# Antibody Fv substitutions against a RelE/ParE family toxin

The starting Fv covers a largely helical surface near the N-terminus of a bacterial type II toxin-antitoxin system toxin of the RelE/ParE family. Lysine and arginine lie beside exposed hydrophobic side chains, with a strand at one edge.

Target sequence: MPKLEFTNAALRDYKKLASAMIDRINRSIDGLETNPLPPGHRKFTAEETLYRVRVGDYRIIYDYHDGSDTLTVTRIRHRREVYR

Starting Fv: VH: QVQLQQSGAEVMKPGASVKISCKGTGYDFADYFMEWVKQRPGHGLERIGEINPYDDLTNYNEKFRGKATFTADKSSKTAYMQLSSLTSEDSAVYYCARNDKDLDAMDYWGQGTSVTVSS VL: DVLMTQTPLSLPVSLGDQASISCRSSQSVLDDDGENRLEWYLQKPGQSPKLLIYKASNRFSGVPDRFSGSGSGTDFTLKISRVEAEDLGVYYCFQSDKAPDTFGGGTKLEIK

Backbone model:
């Protein structure tokens, strides 16, 4: 199981979550510790190890390497905050 | 009326462990991350890391991983930091500080806890 | 790690003078959302640090308007327009953009 880490940007995103979303986001992140590539994950780019999973109107964006003991959450963004 | 009250000074022997407490009153304790900061004379300030009391999520400066361990007890509104395997390098004043979620800054600080490790 | 370099290390002033303290980071602390993750703290003798400025230029509640912060990216300044006796102590800058979050080495403001 990979070690879970957060970037400073992800921690700032996390601190702003509404109470109703905190528990759902935490459950999704806990699931990533068990299975880093769950059903519904999407690769962000071919050259990077960035992935995303959906939790309601939010997206958890994370960095994960096969052969790495680390999964790093990089952002937790509302879909409306994904800019044009 | 936000107040962070830390436990008293500690004098410890090398190799021992110490646990520092920080009780937060005047606000909703579980809603704010608690930060920990080390101050050695002549070495300035170092941020050790933080804990979310709501769910016990922790984030450590890698320099302090394995040295410091954070816990929190929502029912007593108290955060804790344990320092293990003490050496003279651990002699310092240790602060807790609240991270204000809107400012994203350390807005209120505890009074500090002096830890002295003597041989 | 992001190195935060403060100058000067010691700043002797007369009461009523303007003081200016520099903080330079080894990497930009401008985050992906366009905010400078740079704070200023004052530690008075025998006291814990207190927040003065957050996001480079915003005064914390209760901080007198003689304190002002400026700068962006890697180069930041704290100014005190008219130094008072209660302003004496050590000033620290702090970045929280890139882990590990780091303090500057401090600038001691003292009466000459």
């Amino acid at each position: 199981m990979p070690k879970l880490e957060f970037t400073n940007a992800a921690l700032r995103d996390y601190k702003k979550l509404a109470s109703a979303m905190i528990d759902r986001i935490n459950r999704s992140i806990d699931g990533l510790e068990t299975n880093p590539l769950p059903p519904g994950h999407r690769k962000f780019t071919a050259e990077e190890t960035l992935y995303r999973v959906r939790v309601g109107d939010y997206r958890i964006i994370y960095d994960y390497h096969d052969g790495s003991d680390t999964l790093t959450v990089t952002r937790i963004r509302h879909r409306r905050e994904v800019y044009r | 009326q936000v107040q962070l009250q830390q436990s008293g000074a500690e004098v410890m022997k090398p190799g021992a462990s110490v646990k520092i407490s920080c009780k937060g009153t005047g606000y909703d304790f579980a809603d704010y991350f608690m930060e920990w900061v080390k101050q050695r004379p002549g070495h300035g300030l170092e941020r050790i890391g933080e804990i979310n009391p709501y769910d016990d999520l922790t984030n450590y400066n890698e320099k302090f991983r394995g040295k410091a361990t954070f816990t929190a007890d929502k029912s007593s509104k108290t955060a804790y930091m344990q320092l293990s395997s003490l050496t003279s390098e651990d002699s310092a004043v240790y602060y807790c500080a609240r991270n204000d979620k809107d400012l994203d800054a350390m807005d209120y600080w505890g009074q500090g806890t002096s830890v002295t490790v003597s041989s | 790690d992001v190195l935060m370099t403060q100058t000067p290390l010691s700043l002797p002033v007369s009461l009523g003078d303007q003081a200016s303290i520099s903080c330079r980071s080894s990497q930009s602390v401008l985050d992906d959302d366009g905010e400078n993750r740079l704070e200023w703290y004052l530690q008075k003798p025998g006291q814990s640090p207190k927040l003065l400025i957050y996001k480079a230029s915003n005064r914390f509640s209760g901080v007198p308007d003689r304190f002002s912060g400026s700068g962006s990216g890697t180069d930041f300044t704290l100014k005190i327009s008219r130094v008072e006796a209660e302003d004496l102590g050590v000033y620290y800058c702090f970045q929280s953009d890139k882990a590990p979050d780091t303090f500057g080495g401090g600038t001691k403001l003292e009466i000459k």

Structures and effects are computational: modelling, rather than an assay, decides each verdict. Each round is compared with the baseline, the best design so far. Numbering is sequential along each chain. Binder residues are marked VH or VL, and unmarked residues are the target's.

## Round 1: VL K98D and A99P

VL Lys98 and VL Ala99, in CDR-L3, only graze Asn8. Replacing them has a large negative predicted effect, and the complex cannot be modelled reliably. Such faint contacts explain little, though proline or the reversed charge may distort the loop.

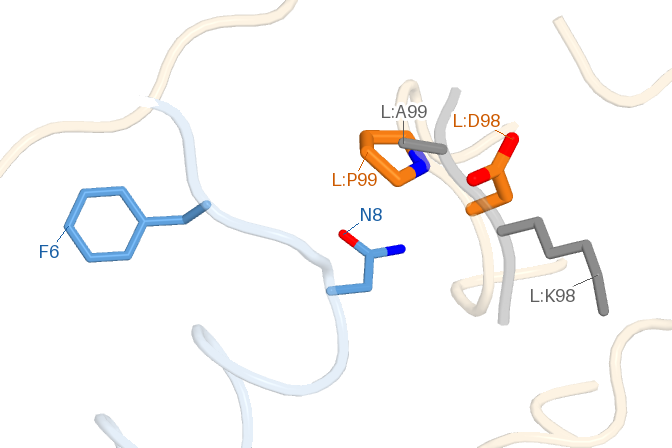
VL A99P and K98D near Phe6 and Asn8, with old side chains gray, new ones orange and target residues blue. Each close-up shows one of several predicted models, with close polar atoms joined by dashes; a bond that most other predictions lack is treated as absent in the text.

## Round 2: VH L57F and D104F

VH Leu57 in CDR-H2 rests against Phe6, and VH Asp104 in CDR-H3 against Arg12. The predicted effect is positive, making this the baseline.

VH Phe57 adds Leu11, while VH Phe104 spreads across Arg12, Lys15 and Lys16. VL salt bridges to Arg12 and Arg77 disappear, as does a like-charge approach to Lys16. The rings probably bury more nonpolar surface, including the hydrocarbon stems of the basic residues, but their contributions cannot be separated.

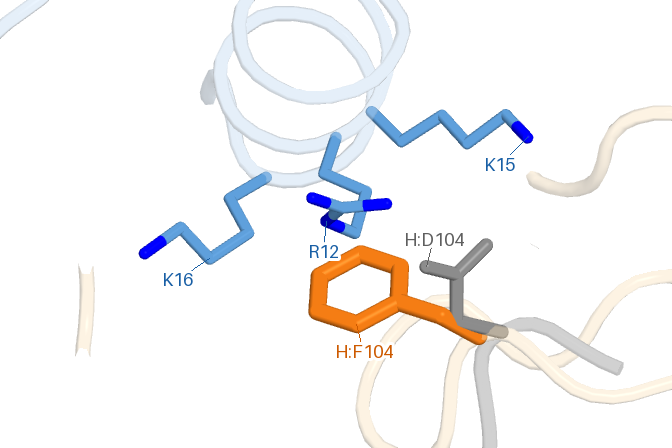
VH D104F beside Arg12, Lys15 and Lys16.

## Round 3: VH K101P and VL D101S

VH Lys101 brushes Lys15 and Lys16, and VL Asp101 hydrogen-bonds to Asn8. Together the substitutions have a negative predicted effect.

Both positions keep their contacts. Elsewhere, VL Asp32 pairs with Arg75 and VH Tyr54 loses its hydrogen bond to Asp23. Proline may constrain CDR-H3 unfavorably.

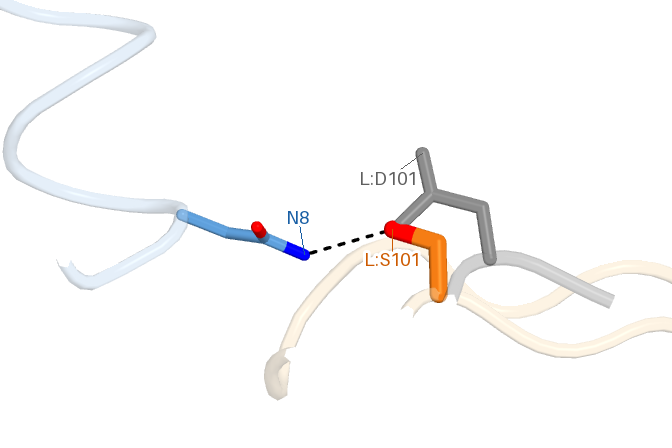
VL D101S beside Asn8.

## Round 4: VH Y54M, D55L, F57M and VL D32E

VH Tyr54 touches Ser19, Ile22 and Asp23, VH Asp55 hydrogen-bonds to Tyr14 and Asn26, and VH Phe57 covers Phe6 and Leu11. VL Asp32 skims Arg75. The predicted effect is strongly negative.

VH Met54 has no lasting contact, VH Leu55 merely leans on Asn26, and VH Met57 trades Leu11 for Tyr14. VL Glu32 pairs with Arg12 but approaches Asp13. Losing the rings and hydrogen bonds of CDR-H2 likely outweighs the new salt bridges.

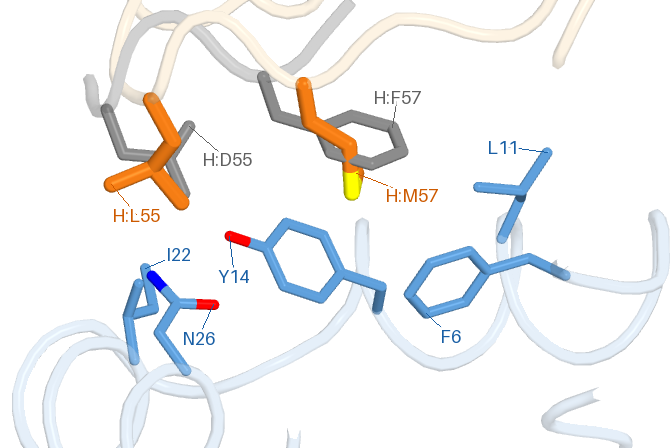
VH F57M and D55L with Phe6, Leu11, Tyr14, Ile22 and Asn26.

## Round 5: VH D31E, F33Y, D55E and VL S96G

In CDR-H1, VH Asp31 has no regular partner and VH Phe33 lies against Tyr14 and Lys15. VH Asp55 bonds to Tyr14 and Asn26, and the VL Ser96 backbone to Asn8 and Arg12.

Conservative as these substitutions look, their predicted effect is sharply negative. No dependable binding geometry emerges, so contacts cannot identify the cause.

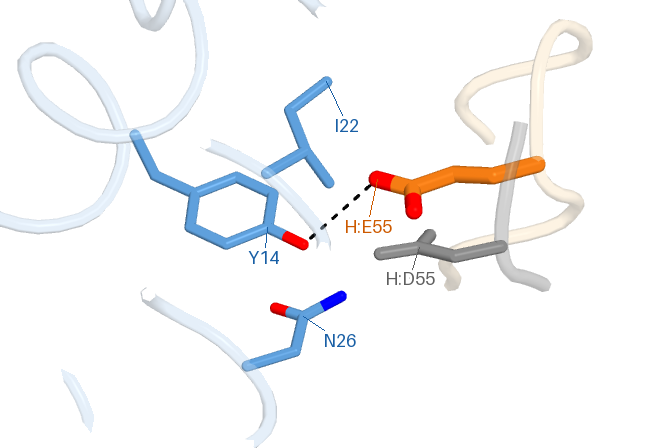
VH D55E with Tyr14, Ile22 and Asn26.

## Round 6: VH D55E and VL S96G

This pair again alters the hydrogen-bonding partners of Tyr14 and Asn26 (VH) and of Asn8 and Arg12 (VL). The predicted effect is negative.

Those bonds survive, but the longer VH Glu55 brings its charge near Asp23, which loses its bond to VH Tyr54. Repulsion or a looser glycine-containing loop could be responsible. The steeper fall in round 5 implicates VH D31E, F33Y or both.

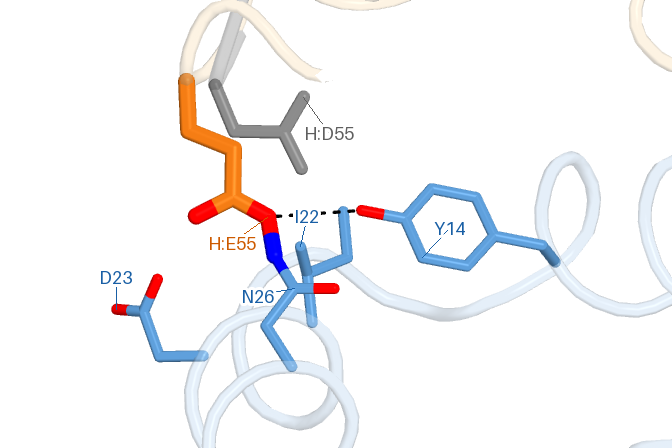
VH D55E with Tyr14, Ile22, Asp23 and Asn26.

## Round 7: VH D55S, VL R37W and D101S

VH Asp55 bonds to Tyr14 and Asn26, and VL Asp101 to Asn8. VL Arg37, in CDR-L1, presses against the similarly charged Arg12. A positive predicted effect carries all three substitutions into the baseline.

Both serines preserve the hydrogen bonds without a charge. VL Trp37 lies against Arg12, plausibly replacing repulsion with a favorable ring-to-cation contact, although VL Asp31 loses its salt bridge there. No substitution is tested alone.

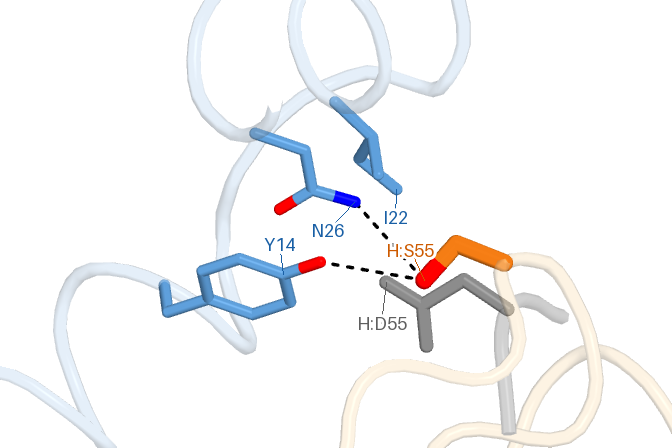
VH D55S with Tyr14, Ile22 and Asn26.

## Round 8: VH Y54L, F57Y, N59R and F104I

VH Tyr54 covers Ser19 and Ile22, while VH Phe57 covers Phe6, Leu11 and Tyr14. VH Asn59 touches Leu11, and VH Phe104 spans Arg12, Lys15 and Lys16. The result is a large negative predicted effect.

VH Leu54 loses Ser19, VH Tyr57 loses Tyr14, and VH Ile104 keeps the same neighbors. VH Arg59 adds hydrogen bonds to Asn8 and the Phe6 backbone, and salt bridges form elsewhere. These polar gains apparently cannot offset poorer aromatic packing.

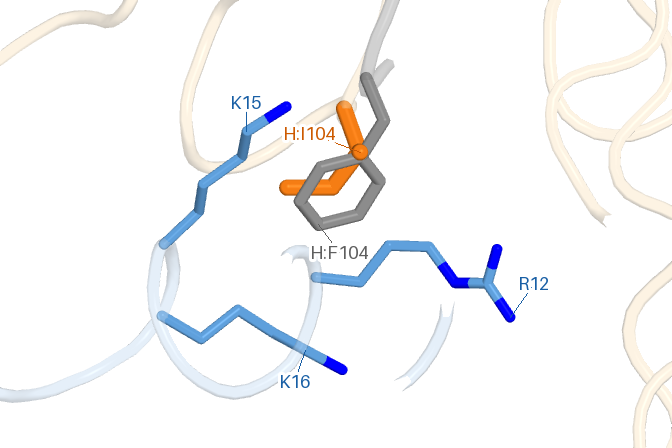
VH F104I beside Arg12, Lys15 and Lys16.

## Round 9: VH K101P, VL D32S and F60A

None of VH Lys101, VL Asp32 or VL Phe60 consistently touches the target in this baseline. The predicted effect comes out negative.

VH Pro101 gains a backbone hydrogen bond to Lys16, and the VL positions stay clear of the target. The contacts do not explain the decline.

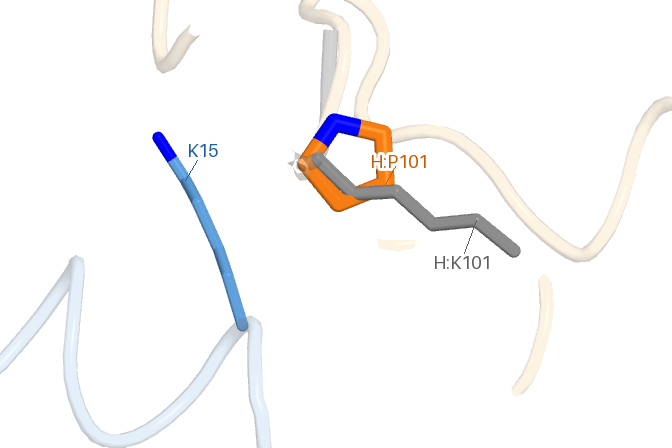
VH K101P near Lys15.

## Round 10: VH N59D, N99D and VL S101R

VH Asn59 touches Leu11, VH Asn99 touches Lys15, and VL Ser101 bonds to Asn8. For this set, the predicted effect is negative.

VH Asp99 and VH Glu35 form salt bridges with Lys15, but VL Arg101 puts a positive charge beside it. VH Asp59 stays against Leu11, and VH Phe57 loses Tyr14. Repulsion and charge placed against a leucine may outweigh the gains.

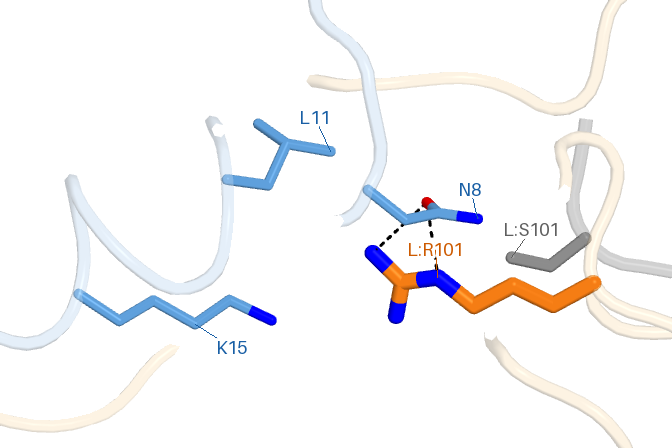
VL S101R with Asn8, Leu11 and Lys15.

## Round 11: VH Y54F, N99T and VL S96Y

VH Tyr54 lies over Ser19 and Ile22, VH Asn99 meets Lys15, and the VL Ser96 backbone bonds to Asn8 and Arg12. The predicted effect is heavily negative.

VH Phe54 keeps its contacts, while VH Thr99 hardly reaches Lys15. VL Tyr96 retains the backbone bonds, presses on Asn8 and Arg12, and bonds to Lys15. Its bulk may crowd the helix despite the added contacts.

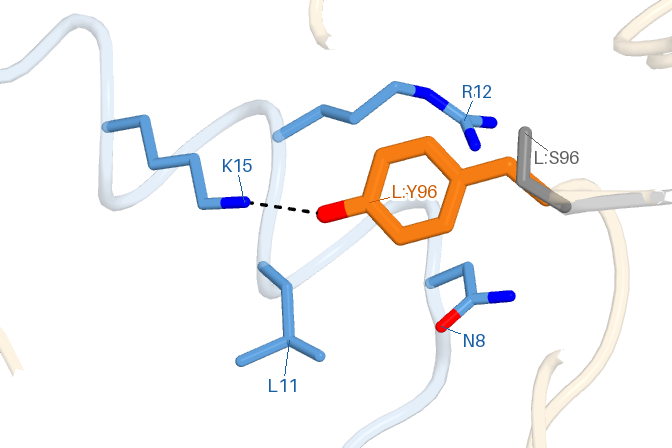
VL S96Y with Asn8, Leu11, Arg12 and Lys15.

## Round 12: VH K101P and VL L38V

Neither VH Lys101 nor VL Leu38 has a stable target partner. Their replacement gives a negative predicted effect.

VH Pro101 only brushes Lys15 and Lys16, and VL Val38 makes no lasting contact. Every design with this proline has fallen behind, suggesting a cost in loop shape, though it always has companions.

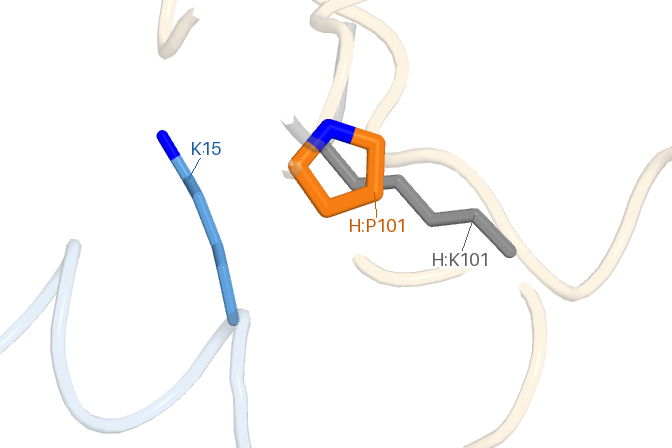
VH K101P near Lys15.

## Round 13: VH F33H, N52S, D56G and VL F60A

VH Phe33 sits against Tyr14 and Lys15, and VH Asn52 grazes Tyr14 and Ile22. VH Asp56 and VL Phe60 have no steady partners. Here the predicted effect is positive, and all four join the baseline.

VH His33 keeps both neighbors, while the other new residues stay off the target. Contacts do not explain the gain; smaller side chains might let CDR-H2 settle more comfortably.

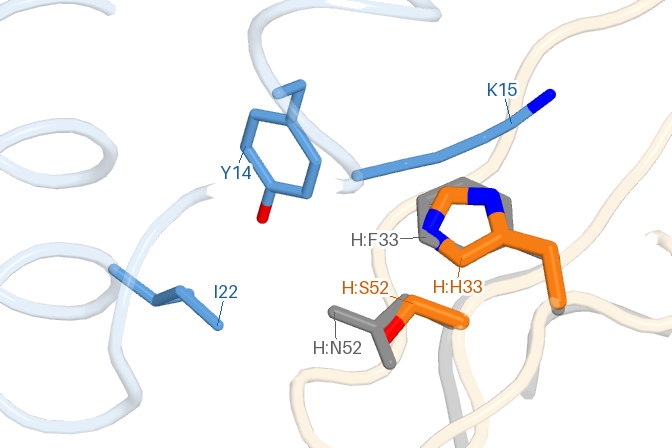
VH F33H and N52S with Tyr14, Lys15 and Ile22.

## Round 14: VH F57Q, F104Y and VL A99N

VH Phe57 covers Phe6, Leu11 and Tyr14, and VH Phe104 covers Arg12, Lys15 and Lys16. VL Ala99 skims Phe6 and Asn8. A strongly negative predicted effect follows.

VH Gln57 loses Leu11, and the other two keep their neighbors. Hydrogen bonds to Asp23 and Asn8 appear elsewhere, but VH Asn99 leaves Lys15. A polar amide is probably a poor cover for the hydrophobic patch.

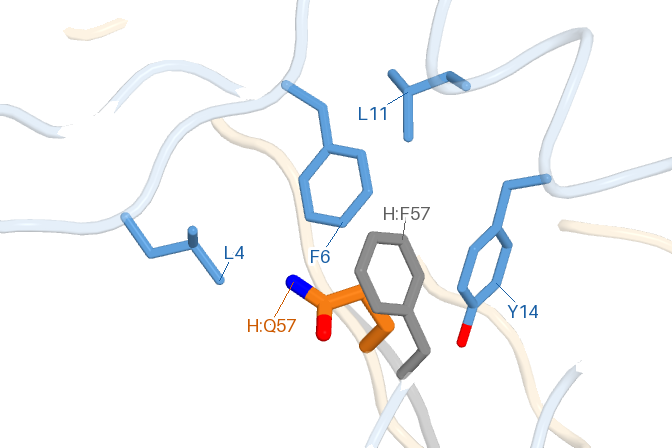
VH F57Q with Leu4, Phe6, Leu11 and Tyr14.

## Round 15: VH E35Y and F104W

VH Glu35 lightly touches Lys15, and VH Phe104 spans Arg12, Lys15 and Lys16. The predicted effect is negative by a wide margin.

VH Tyr35 hydrogen-bonds to Lys15 and VH Trp104 keeps the same partners, but VH Asn99 loses contact with Lys15. The larger side chains may crowd this lysine while removing a nearby negative charge.

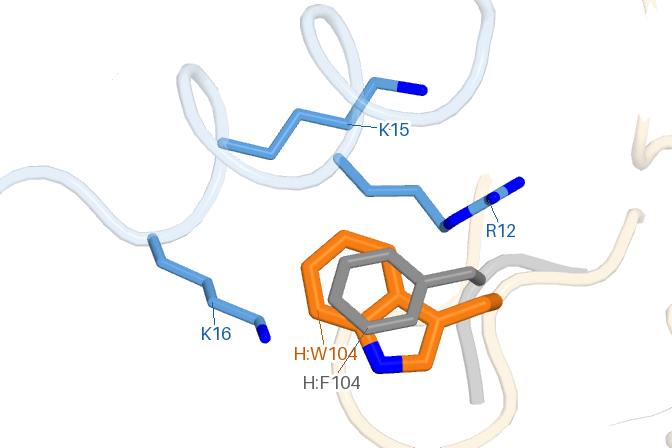
VH F104W beside Arg12, Lys15 and Lys16.

## Round 16: VH Y54H, N99K and VL D33Y

VH Tyr54 touches Ser19 and Ile22, VH Asn99 touches Lys15, and VL Asp33 forms a salt bridge with Arg84. The predicted effect is severely negative, leaving no trustworthy model of the complex. Placing lysine beside Lys15 and removing the Arg84 partner are plausible causes.

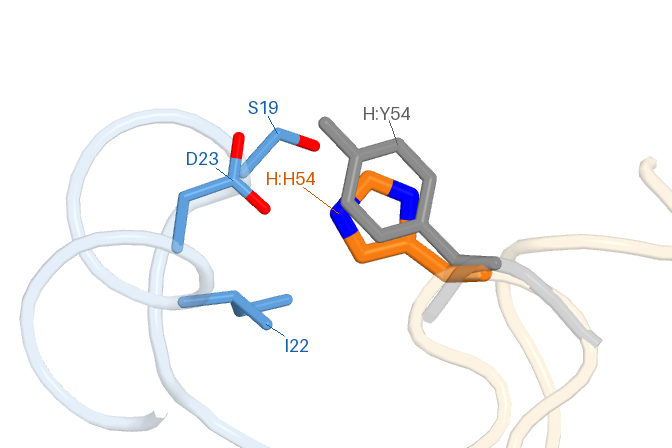
VH Y54H, laid onto the earlier design's pose, with Ser19, Ile22 and Asp23.

## The resulting design

The best design is the round 13 baseline, which combines the substitutions of rounds 2, 7 and 13. Its interface is confidently modelled, and its predicted binding is far better than that of the starting Fv.

Final Fv: VH: QVQLQQSGAEVMKPGASVKISCKGTGYDFADYHMEWVKQRPGHGLERIGEISPYSGFTNYNEKFRGKATFTADKSSKTAYMQLSSLTSEDSAVYYCARNDKDLFAMDYWGQGTSVTVSS VL: DVLMTQTPLSLPVSLGDQASISCRSSQSVLDDDGENWLEWYLQKPGQSPKLLIYKASNRASGVPDRFSGSGSGTDFTLKISRVEAEDLGVYYCFQSDKAPSTFGGGTKLEIK

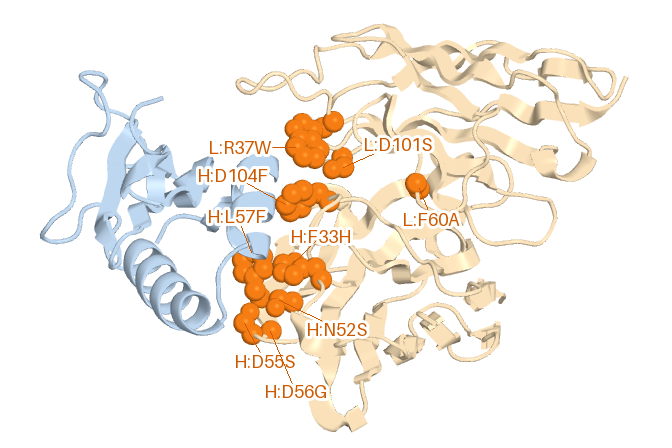
The final complex, with the target pale blue, the binder pale orange and side chains that differ from the start as orange spheres.

## What this target wants from a binder

The predictions favor rings over both hydrophobic and basic surfaces: VH Phe57 on Phe6, Leu11 and Tyr14, VH Phe104 across Arg12, Lys15 and Lys16, and VL Trp37 on Arg12. VH Tyr54 covers Ser19 and Ile22, and VH His33 meets Tyr14 and Lys15.

Small polar residues supply the hydrogen bonds, from VH Ser55 to Tyr14, VL Ser101 to Asn8, and the VL Ser96 backbone to Asn8 and Arg12. VH Asn59 and VH Asn99 fit against Leu11 and Lys15 respectively. Acidic partners remain at VH Glu50 for Lys15, VH Glu62 for Lys3 and VL Asp33 for Arg84.

Because substitutions came in groups, individual preferences are inferences. The predictions disfavor replacing the rings at VH 54, 57 and 104, even with similar ones, and placing proline at VH 101. They also disfavor positive charge or extra bulk around Lys15, a long acidic side chain near Asp23, and salt bridges gained at the expense of packing.